User: The target is an NADP-dependent 7-alpha-hydroxysteroid dehydrogenase from Stappiaceae, possibly just one domain of it: MRLAKAVFPHIGNHGCGSFVAISGIEAGQPRLPFTLGPTRLALHGFIQLLADRYGRQGIRFNAVAPGLMESAHAEFHPEWTETVPMGRVGRNEEVGRTIAFLLSEASSYITGQCLTVDGGVNRPVGN

The starting design is a 64-residue minibinder: MDAEVRIEDGVVYIDIADEDGNEYPFFFPLSKDIINLKPIFILVFMGDKIRVYRVSDGEVVEES

Folding the sequences together gives this model.
């Protein structure tokens, strides 16, 4: 409920647009095996609710959840990539390009989604 | 965890710092395909808080 209060005043002031949320709690802190924490699940649900409420106004809401990214700590722990399907850390610009894509018209029919940018660590079964 | 969103020379930077001191400068150029349509917003989740940034041509304004 506190998250909705922080966003709602800004949504109605600007009309149509695109919102991208960044999951910050698990970013850059690898846990093996990687799992969606409770905070990421709540973020995804919140983004879905916003998309449901404002979709008819043409306002899109999506999230980006970064996986293991380049950092000083990751540099000292090359073994952290052993469970990453792509076998490497992500580059910070790769996350930036995903954000730009979700903000642009290239993603005009994408809303209510949380994109994991994680080299394949998080894979929903049966989708 | 800490965050800052800024724009320099037409590039949007989203600077995230975790509690271990790692820094993650996510960035992208602000192209016409992004800005010409409508205001865009970047939300940064800081645990139980949300920072809201409105991005327009040449400026970023924290709305939260």
């Amino acid at each position: 409920m506190r998250l909705a209060k922080a966003v709602f005043p800004h949504i109605g002031n600007h009309g149509c647009g695109s919102f991208v949320a960044i999951s910050g709690i698990e970013a850059g802190q690898p846990r093996l095996p990687f799992t969606l924490g409770p905070t990421r699940l709540a973020l995804h649900g919140f983004i879905q609710l916003l998309a449901d409420r404002y979709g008819r106004q043409g306002i899109r809401f999506n999230a980006v959840a970064p996986g293991l990214m380049e950092s000083a700590h990751a540099e000292f722990h090359p073994e952290w990539t052993e469970t990453v399907p792509m076998g490497r850390v992500g580059r910070n610009e790769e996350v930036g390009r995903t954000i730009a894509f979700l903000l642009s018209e290239a993603s005009s029919y994408i809303t209510g989604q949380c994109l994991t940018v994680d080299g394949g660590v998080n894979r929903p079964v049966g989708n | 965890m800490d965050a800052e969103v800024r724009i320099e020379d037409g590039v949007v930077y989203i600077d995230i710092a975790d509690e271990d001191g790692n820094e993650y400068p996510f960035f992208f150029p602000l192209s016409k395909d992004i800005i010409n349509l409508k205001p865009i917003f970047i939300l940064v989740f800081m645990g139980d808080k949300i920072r809201v940034y409105r991005v327009s041509d040449g400026e970023v304004v924290e709305e939260s």

How does it sit?

Reply: The binder's fourth strand pairs with a target strand, with F41 and L43 making backbone hydrogen bonds to target S18, V20 and I22. On one side, the binder's third strand lays F26 and F28 against the target helix running from N92 to L103. On the other, its fifth strand and tail meet the helix bearing target L3, A6 and H10.

All structures and binding effects here are computed, judged from modelled interfaces rather than measured. Each step alters the parent, the best binder so far.

User: What does F28->M do?

Reply: F28 rests on target G96, I99, A100 and L103. The substitution is predicted to impair binding. Methionine reaches the same residues, but a flexible chain probably covers the flat patch at the glycine less well than a ring.

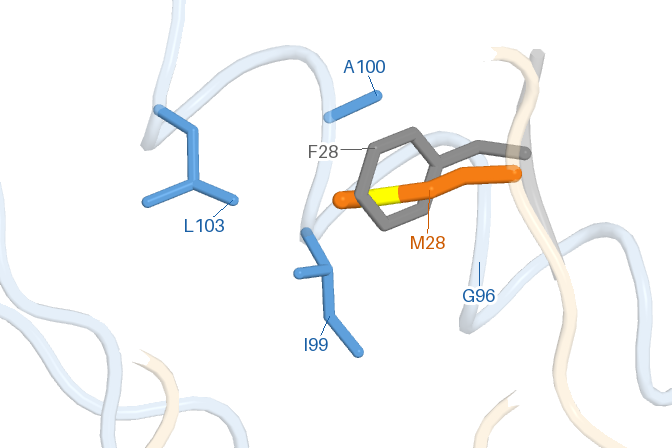
F28->M beside target G96, I99, A100 and L103, with the old side chain gray, the new one orange and target residues blue. Only one of the repeated predictions is pictured each time, with dashes for its possible hydrogen bonds; only those that persist from model to model count as bonds in the text.

User: And F28->I?

Reply: Replacing that same ring with isoleucine also ranks worse. It keeps target I99 and A100 but misses G96 and L103, suggesting it is too short to span the patch. F28 stays.

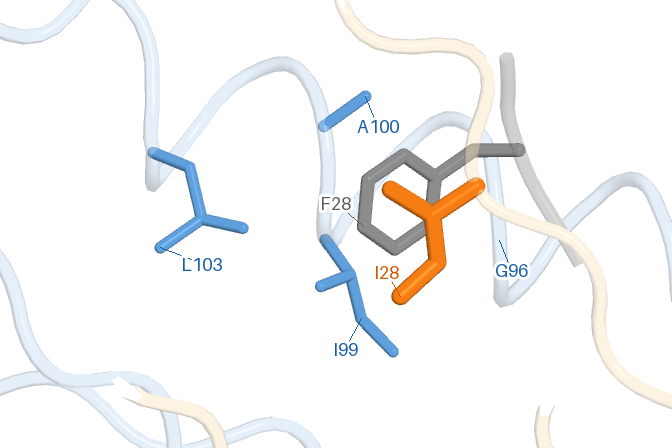
F28->I with target G96, I99, A100 and L103.

User: What about D18->N + F26->M + D48->N?

Reply: D18 grazes target A27, F26 sits against target P66, N92 and V95, and D48 has no consistent partner. Predicted binding is far weaker, and the variant cannot be placed reliably. Losing the ring is a plausible cause, but the removed charges could also matter.

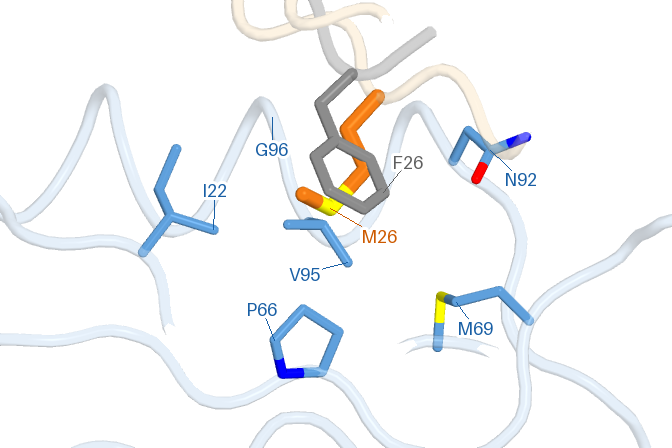
F26->M, overlaid on the parent's pose, with target P66, N92 and V95.

User: How does F41->Y fare?

Reply: F41, on the pairing strand, touches target H14 and F19. This substitution is expected to enhance affinity, and it becomes the parent. Tyrosine preserves the packing and strand pairing while hydrogen bonding to target H14 and the backbone of H10. The hydroxyl seems to suit this polar edge of a hydrophobic surface.

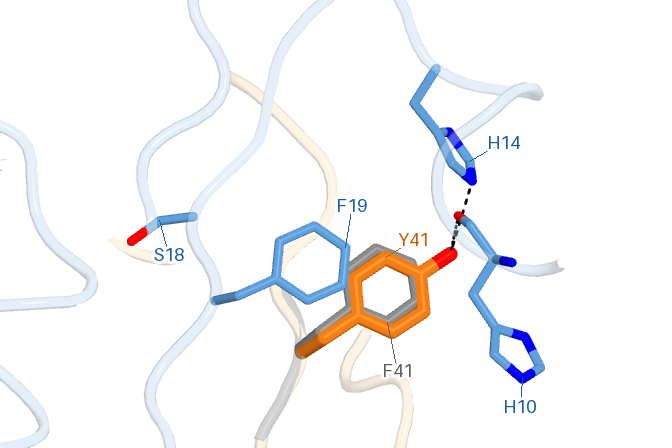
F41->Y with target H10, H14, S18 and F19.

User: What happens with Y24->M + D33->N?

Reply: Y24 lies across target I25, M69 and S71, while D33, in the binder's helix, brushes target S104 and E105. The pair is predicted to be damaging. Methionine retains only target I25, and asparagine stays as peripheral as aspartate. Reduced coverage of the target's loops is the likelier cause, though it isn't isolated.

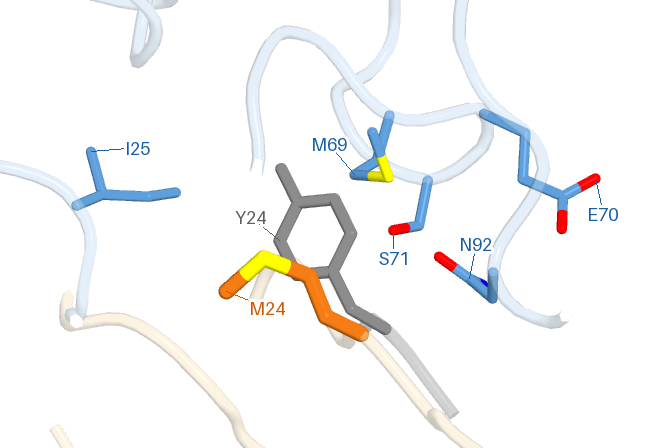
Y24->M with target I25, M69 and S71.

User: And D18->L + F26->Y + I50->H?

Reply: D18 skims target A27, F26 contacts target I25, P66, N92 and V95, and I50 meets target L3 and F46. The combination ranks far worse, and the binder shifts. Leucine gains packing on target I25 and A27, but tyrosine moves toward target M69, S71 and A72, and histidine merely grazes target A6. Adding polarity at largely hydrophobic sites may unseat the binder.

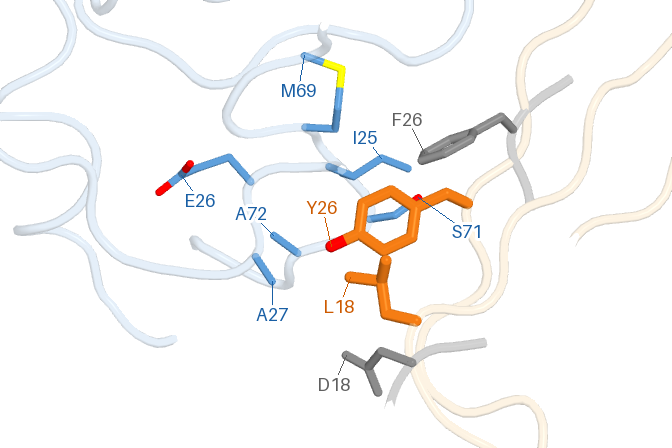
F26->Y + D18->L, with the old binder overlaid on the new pose, near target I25, A27, M69 and S71.

User: What about I14->V + F26->Y + I50->F?

Reply: I14, on the second strand, touches target I22 and I99, and F26 and I50 sit as just described. Predicted binding is weaker. Valine hardly reaches its partners, tyrosine holds target P66, N92 and V95 but loses I25, and phenylalanine lies on target L3 and A6. The binder's V52 and E63 also leave target H10. Looser packing may be responsible, but no single substitution can be blamed.

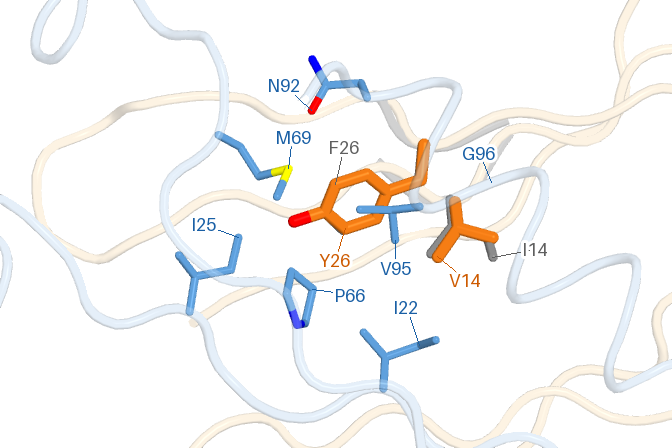
F26->Y + I14->V with target I22, I25, P66, N92 and V95.

User: How about F26->W + L43->M + F45->L?

Reply: Alongside F26, this changes the pairing strand, where L43 rests on target F19 and A21, and F45 on target L3 and L43. It is expected to reduce affinity greatly. Tryptophan adds target I22 and a hydrogen bond to target N92, methionine extends to target F61, and leucine loses target L3. Strand pairing survives, so poorer side-chain fit is a possible explanation.

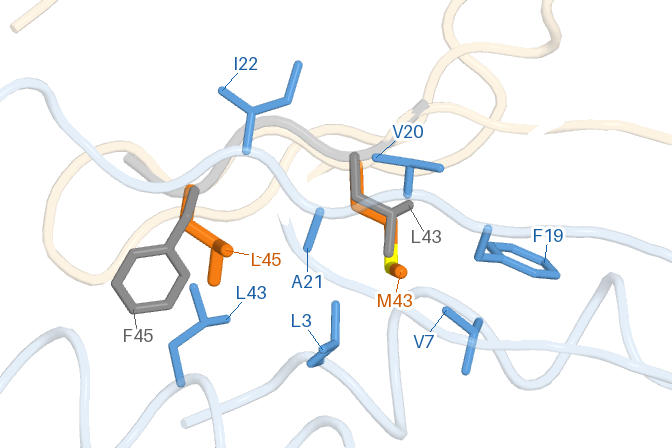
L43->M + F45->L with target L3, F19, A21 and L43.

User: What does I40->V + M46->H do?

Reply: Both are on the fourth strand, where I40 touches target L103 and M46 has no lasting contact. Together they are predicted to improve binding, and both are carried forward. Valine still meets target L103, and histidine finds no steady partner. The binder's I42 gains target L103 and its F26 gains target M69, while its I14 loses contact. These mixed shifts don't clearly explain the gain.

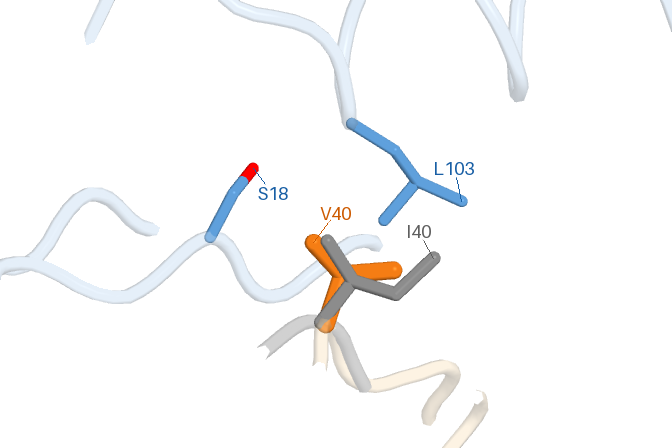
I40->V with target S18 and L103.

User: And L37->Q + K38->P + E63->V?

Reply: In the loop before the pairing strand, L37 now lacks a stable partner and K38 brushes target H14, G15 and C16. In the tail, E63 packs against and hydrogen bonds to target H10. Predicted binding is stronger, making this the parent. Glutamine hydrogen bonds to the backbone of target L103, proline settles on target C16, and valine keeps the packing on H10. The binder's V40 also gains target S18. A stiffer, better anchored loop could explain it, though the credit belongs to the set.

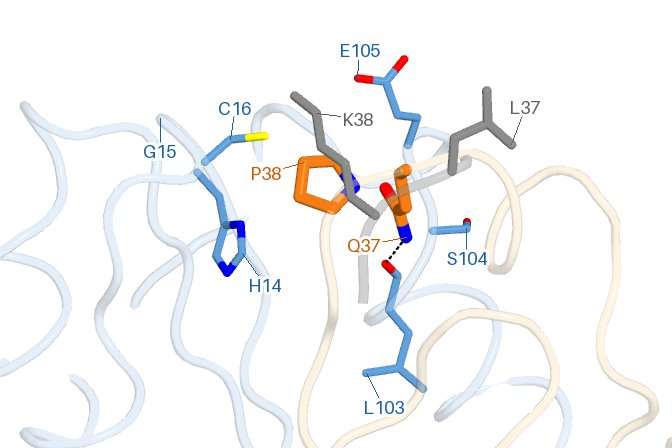
K38->P + L37->Q with target H14, C16 and L103.

User: What about P39->V + S56->R + S64->N?

Reply: P39 lightly touches target H14, G17 and S18, and neither serine has a regular partner. The set is predicted to be very damaging. Valine packs on target H14 and makes a backbone hydrogen bond to target S18, arginine finds nothing, and asparagine skims target H10. However, the binder's V40 loses target S18 and its V44 loses target I22, hinting that the strand sits differently.

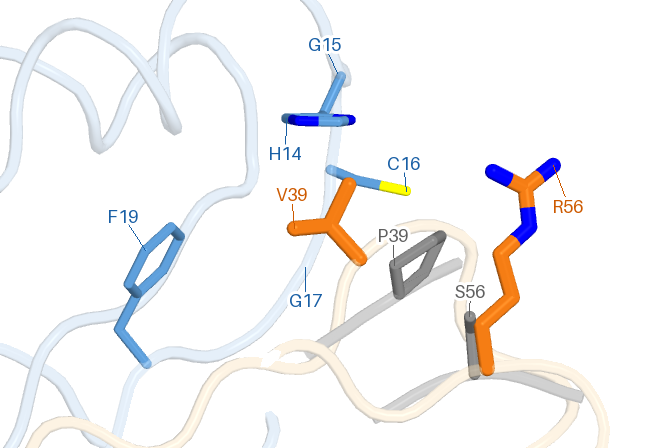
P39->V + S56->R with target H14, C16, G17 and F19.

User: What does F26->W do alone?

Reply: F26 now contacts target I25, P66, M69, N92 and V95. The substitution ranks worse. Tryptophan reaches target I22 and hydrogen bonds to N92, but it gives up target I25 and M69, as does the binder's Y24. The larger ring probably disturbs the shared packing against those loops.

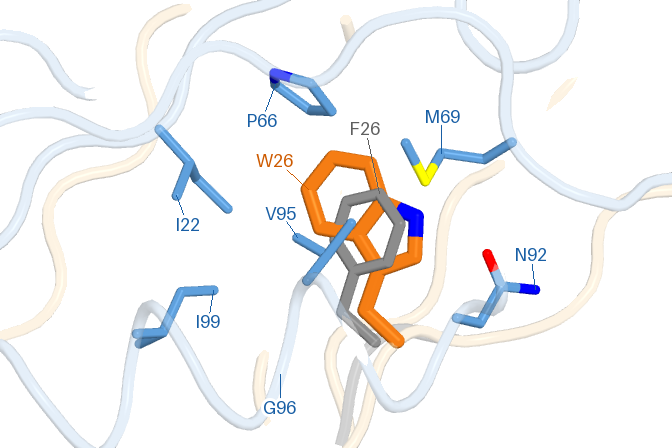
F26->W with target I22, P66, M69, N92 and V95.

User: And Y24->F + P39->V + S56->R?

Reply: Y24 covers target I25, M69 and S71, P39 grazes the loop around target H14, and S56 is unengaged. Predicted binding is much weaker. Phenylalanine keeps tyrosine's partners, arginine has none, and valine meets target H14 and F19. The binder's V40 and V44 lose the same contacts as before, casting suspicion on the substitutions shared with that earlier step.

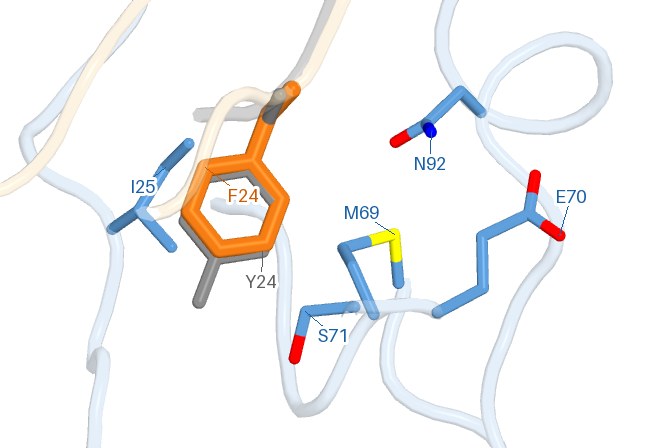
Y24->F with target I25, M69 and S71.

User: What about S64->N by itself?

Reply: S64 ends the chain with no steady target contact. The substitution is predicted to be tolerated, ranking about level, so the parent stays. Asparagine only brushes target H10, consistent with a position that contributes little.

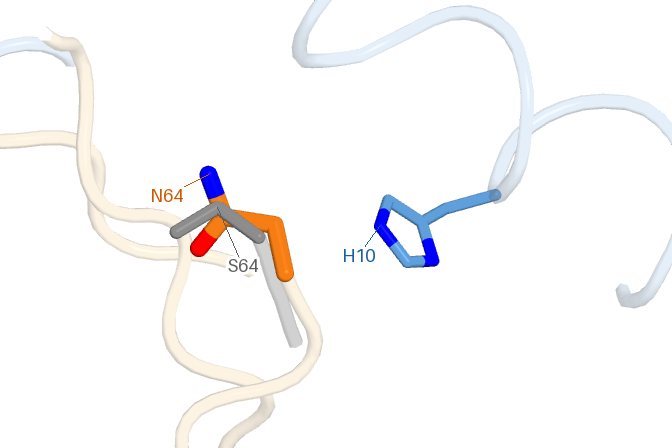
S64->N with target H10.

User: How does P25->R + P39->V + V40->I fare?

Reply: P25 skims target N92, P39 lies lightly by target H14, and V40 touches target S18 and L103. This is expected to reduce affinity. Arginine remains marginal, valine packs on target H14, and isoleucine keeps target L103 but loses S18. The entrance to the pairing strand again seems disturbed, though the effects can't be separated.

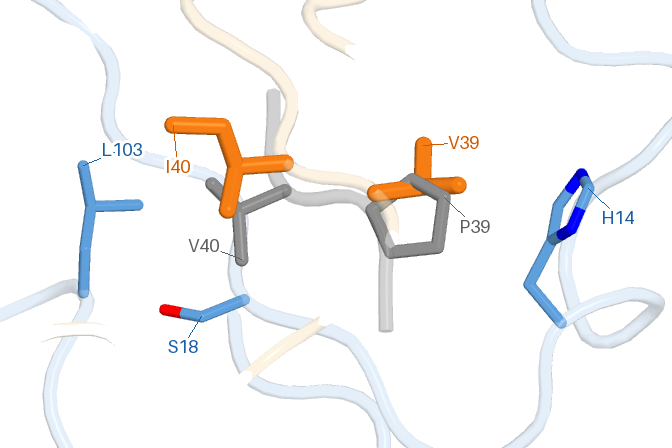
P39->V + V40->I with target H14, S18 and L103.

User: And F27->A + F45->I?

Reply: F27 lies on target E93, and F45 on target L43. The pair is predicted to impair binding severely. Alanine loses E93 and barely reaches target G96 and R97. Isoleucine trades target L43 for L3 and A21, with backbone hydrogen bonds to target I22 and G24. Those bonds apparently cannot make up for the lost aromatic surface, although which ring matters more is unresolved.

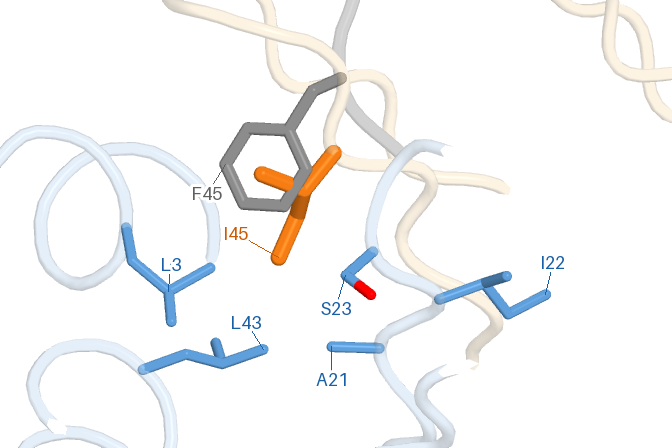
F45->I with target L3, A21, I22 and L43.

User: What about D33->T + P38->I?

Reply: D33 grazes target S104 and E105, and P38 rests on target C16. The variant ranks worse. Both replacements keep those contacts, yet the binder's Q37 loses its hydrogen bond to target L103 and its V40 leaves target S18. Proline may be holding the loop in shape, though threonine could contribute to the loss.

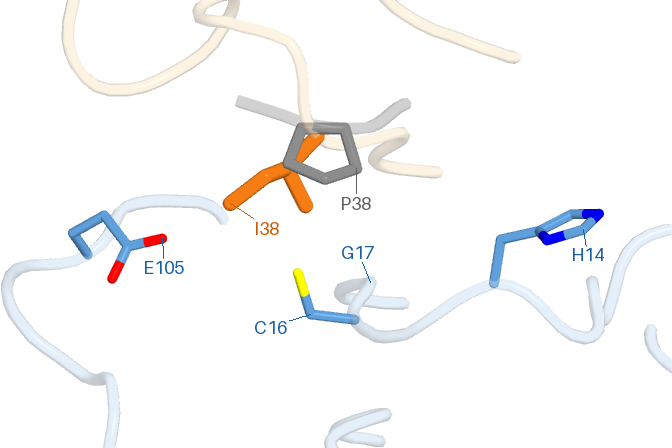
P38->I with target H14, C16, G17 and E105.

User: What does P39->V do alone?

Reply: P39 has only glancing contact with target H14, G17 and S18. Predicted binding is far weaker. Valine packs on target H14 and F19 and forms backbone hydrogen bonds to target C16 and S18, but the binder's V40, V44 and D48 lose contacts. Proline probably matters by restricting the backbone where the strand begins. This substitution could account for the losses in the earlier combinations containing it.

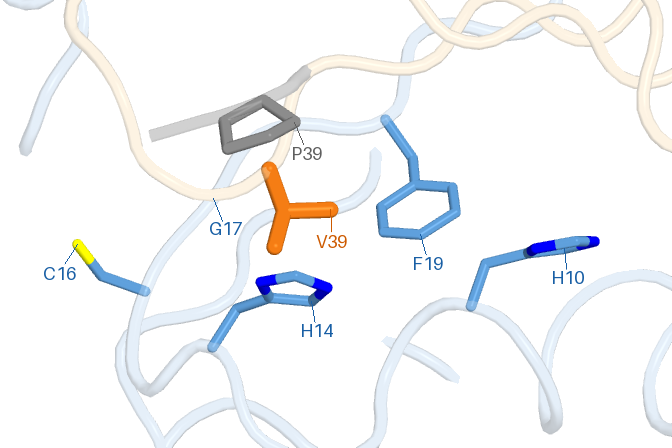
P39->V with target H14, C16, G17 and F19.

User: Which design comes out best?

Reply: The one carrying L37->Q + K38->P + I40->V + F41->Y + M46->H + E63->V, which ranks far better than the start and has a confidently predicted interface: MDAEVRIEDGVVYIDIADEDGNEYPFFFPLSKDIINQPPVYILVFHGDKIRVYRVSDGEVVEVS

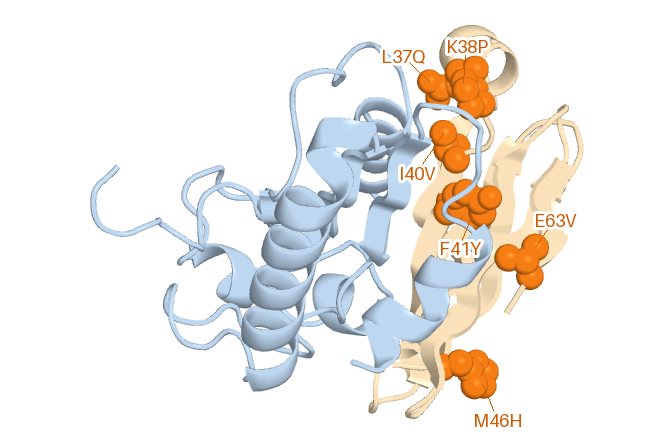
The final complex, with the target pale blue, the binder pale orange and side chains that differ from the start as orange spheres.

User: What does this target want from a binder?

Reply: The predictions favor a strand paired with target S18 and V20 through I22, flanked by hydrophobic packing. On the binder, they favor phenylalanine at 28, over target G96 to L103, and at 26, between target P66, M69 and V95. Tyrosine is preferred at 41, near target H10 and F19, although its side-chain hydrogen bonds are not evident in the final model. Proline at 39 is strongly favored despite its light contact.

Evidence from combined substitutions is less certain. It supports Q37, P38 and V40 leading into the strand, rings at 24, 27 and 45, and aliphatic side chains at 14, 43 and 50.

The predictions argue against replacing the ring at 28 with an aliphatic chain, enlarging the one at 26, or giving up the loop prolines. Extra contacts or hydrogen bonds are not favored when they come at the cost of neighboring packing.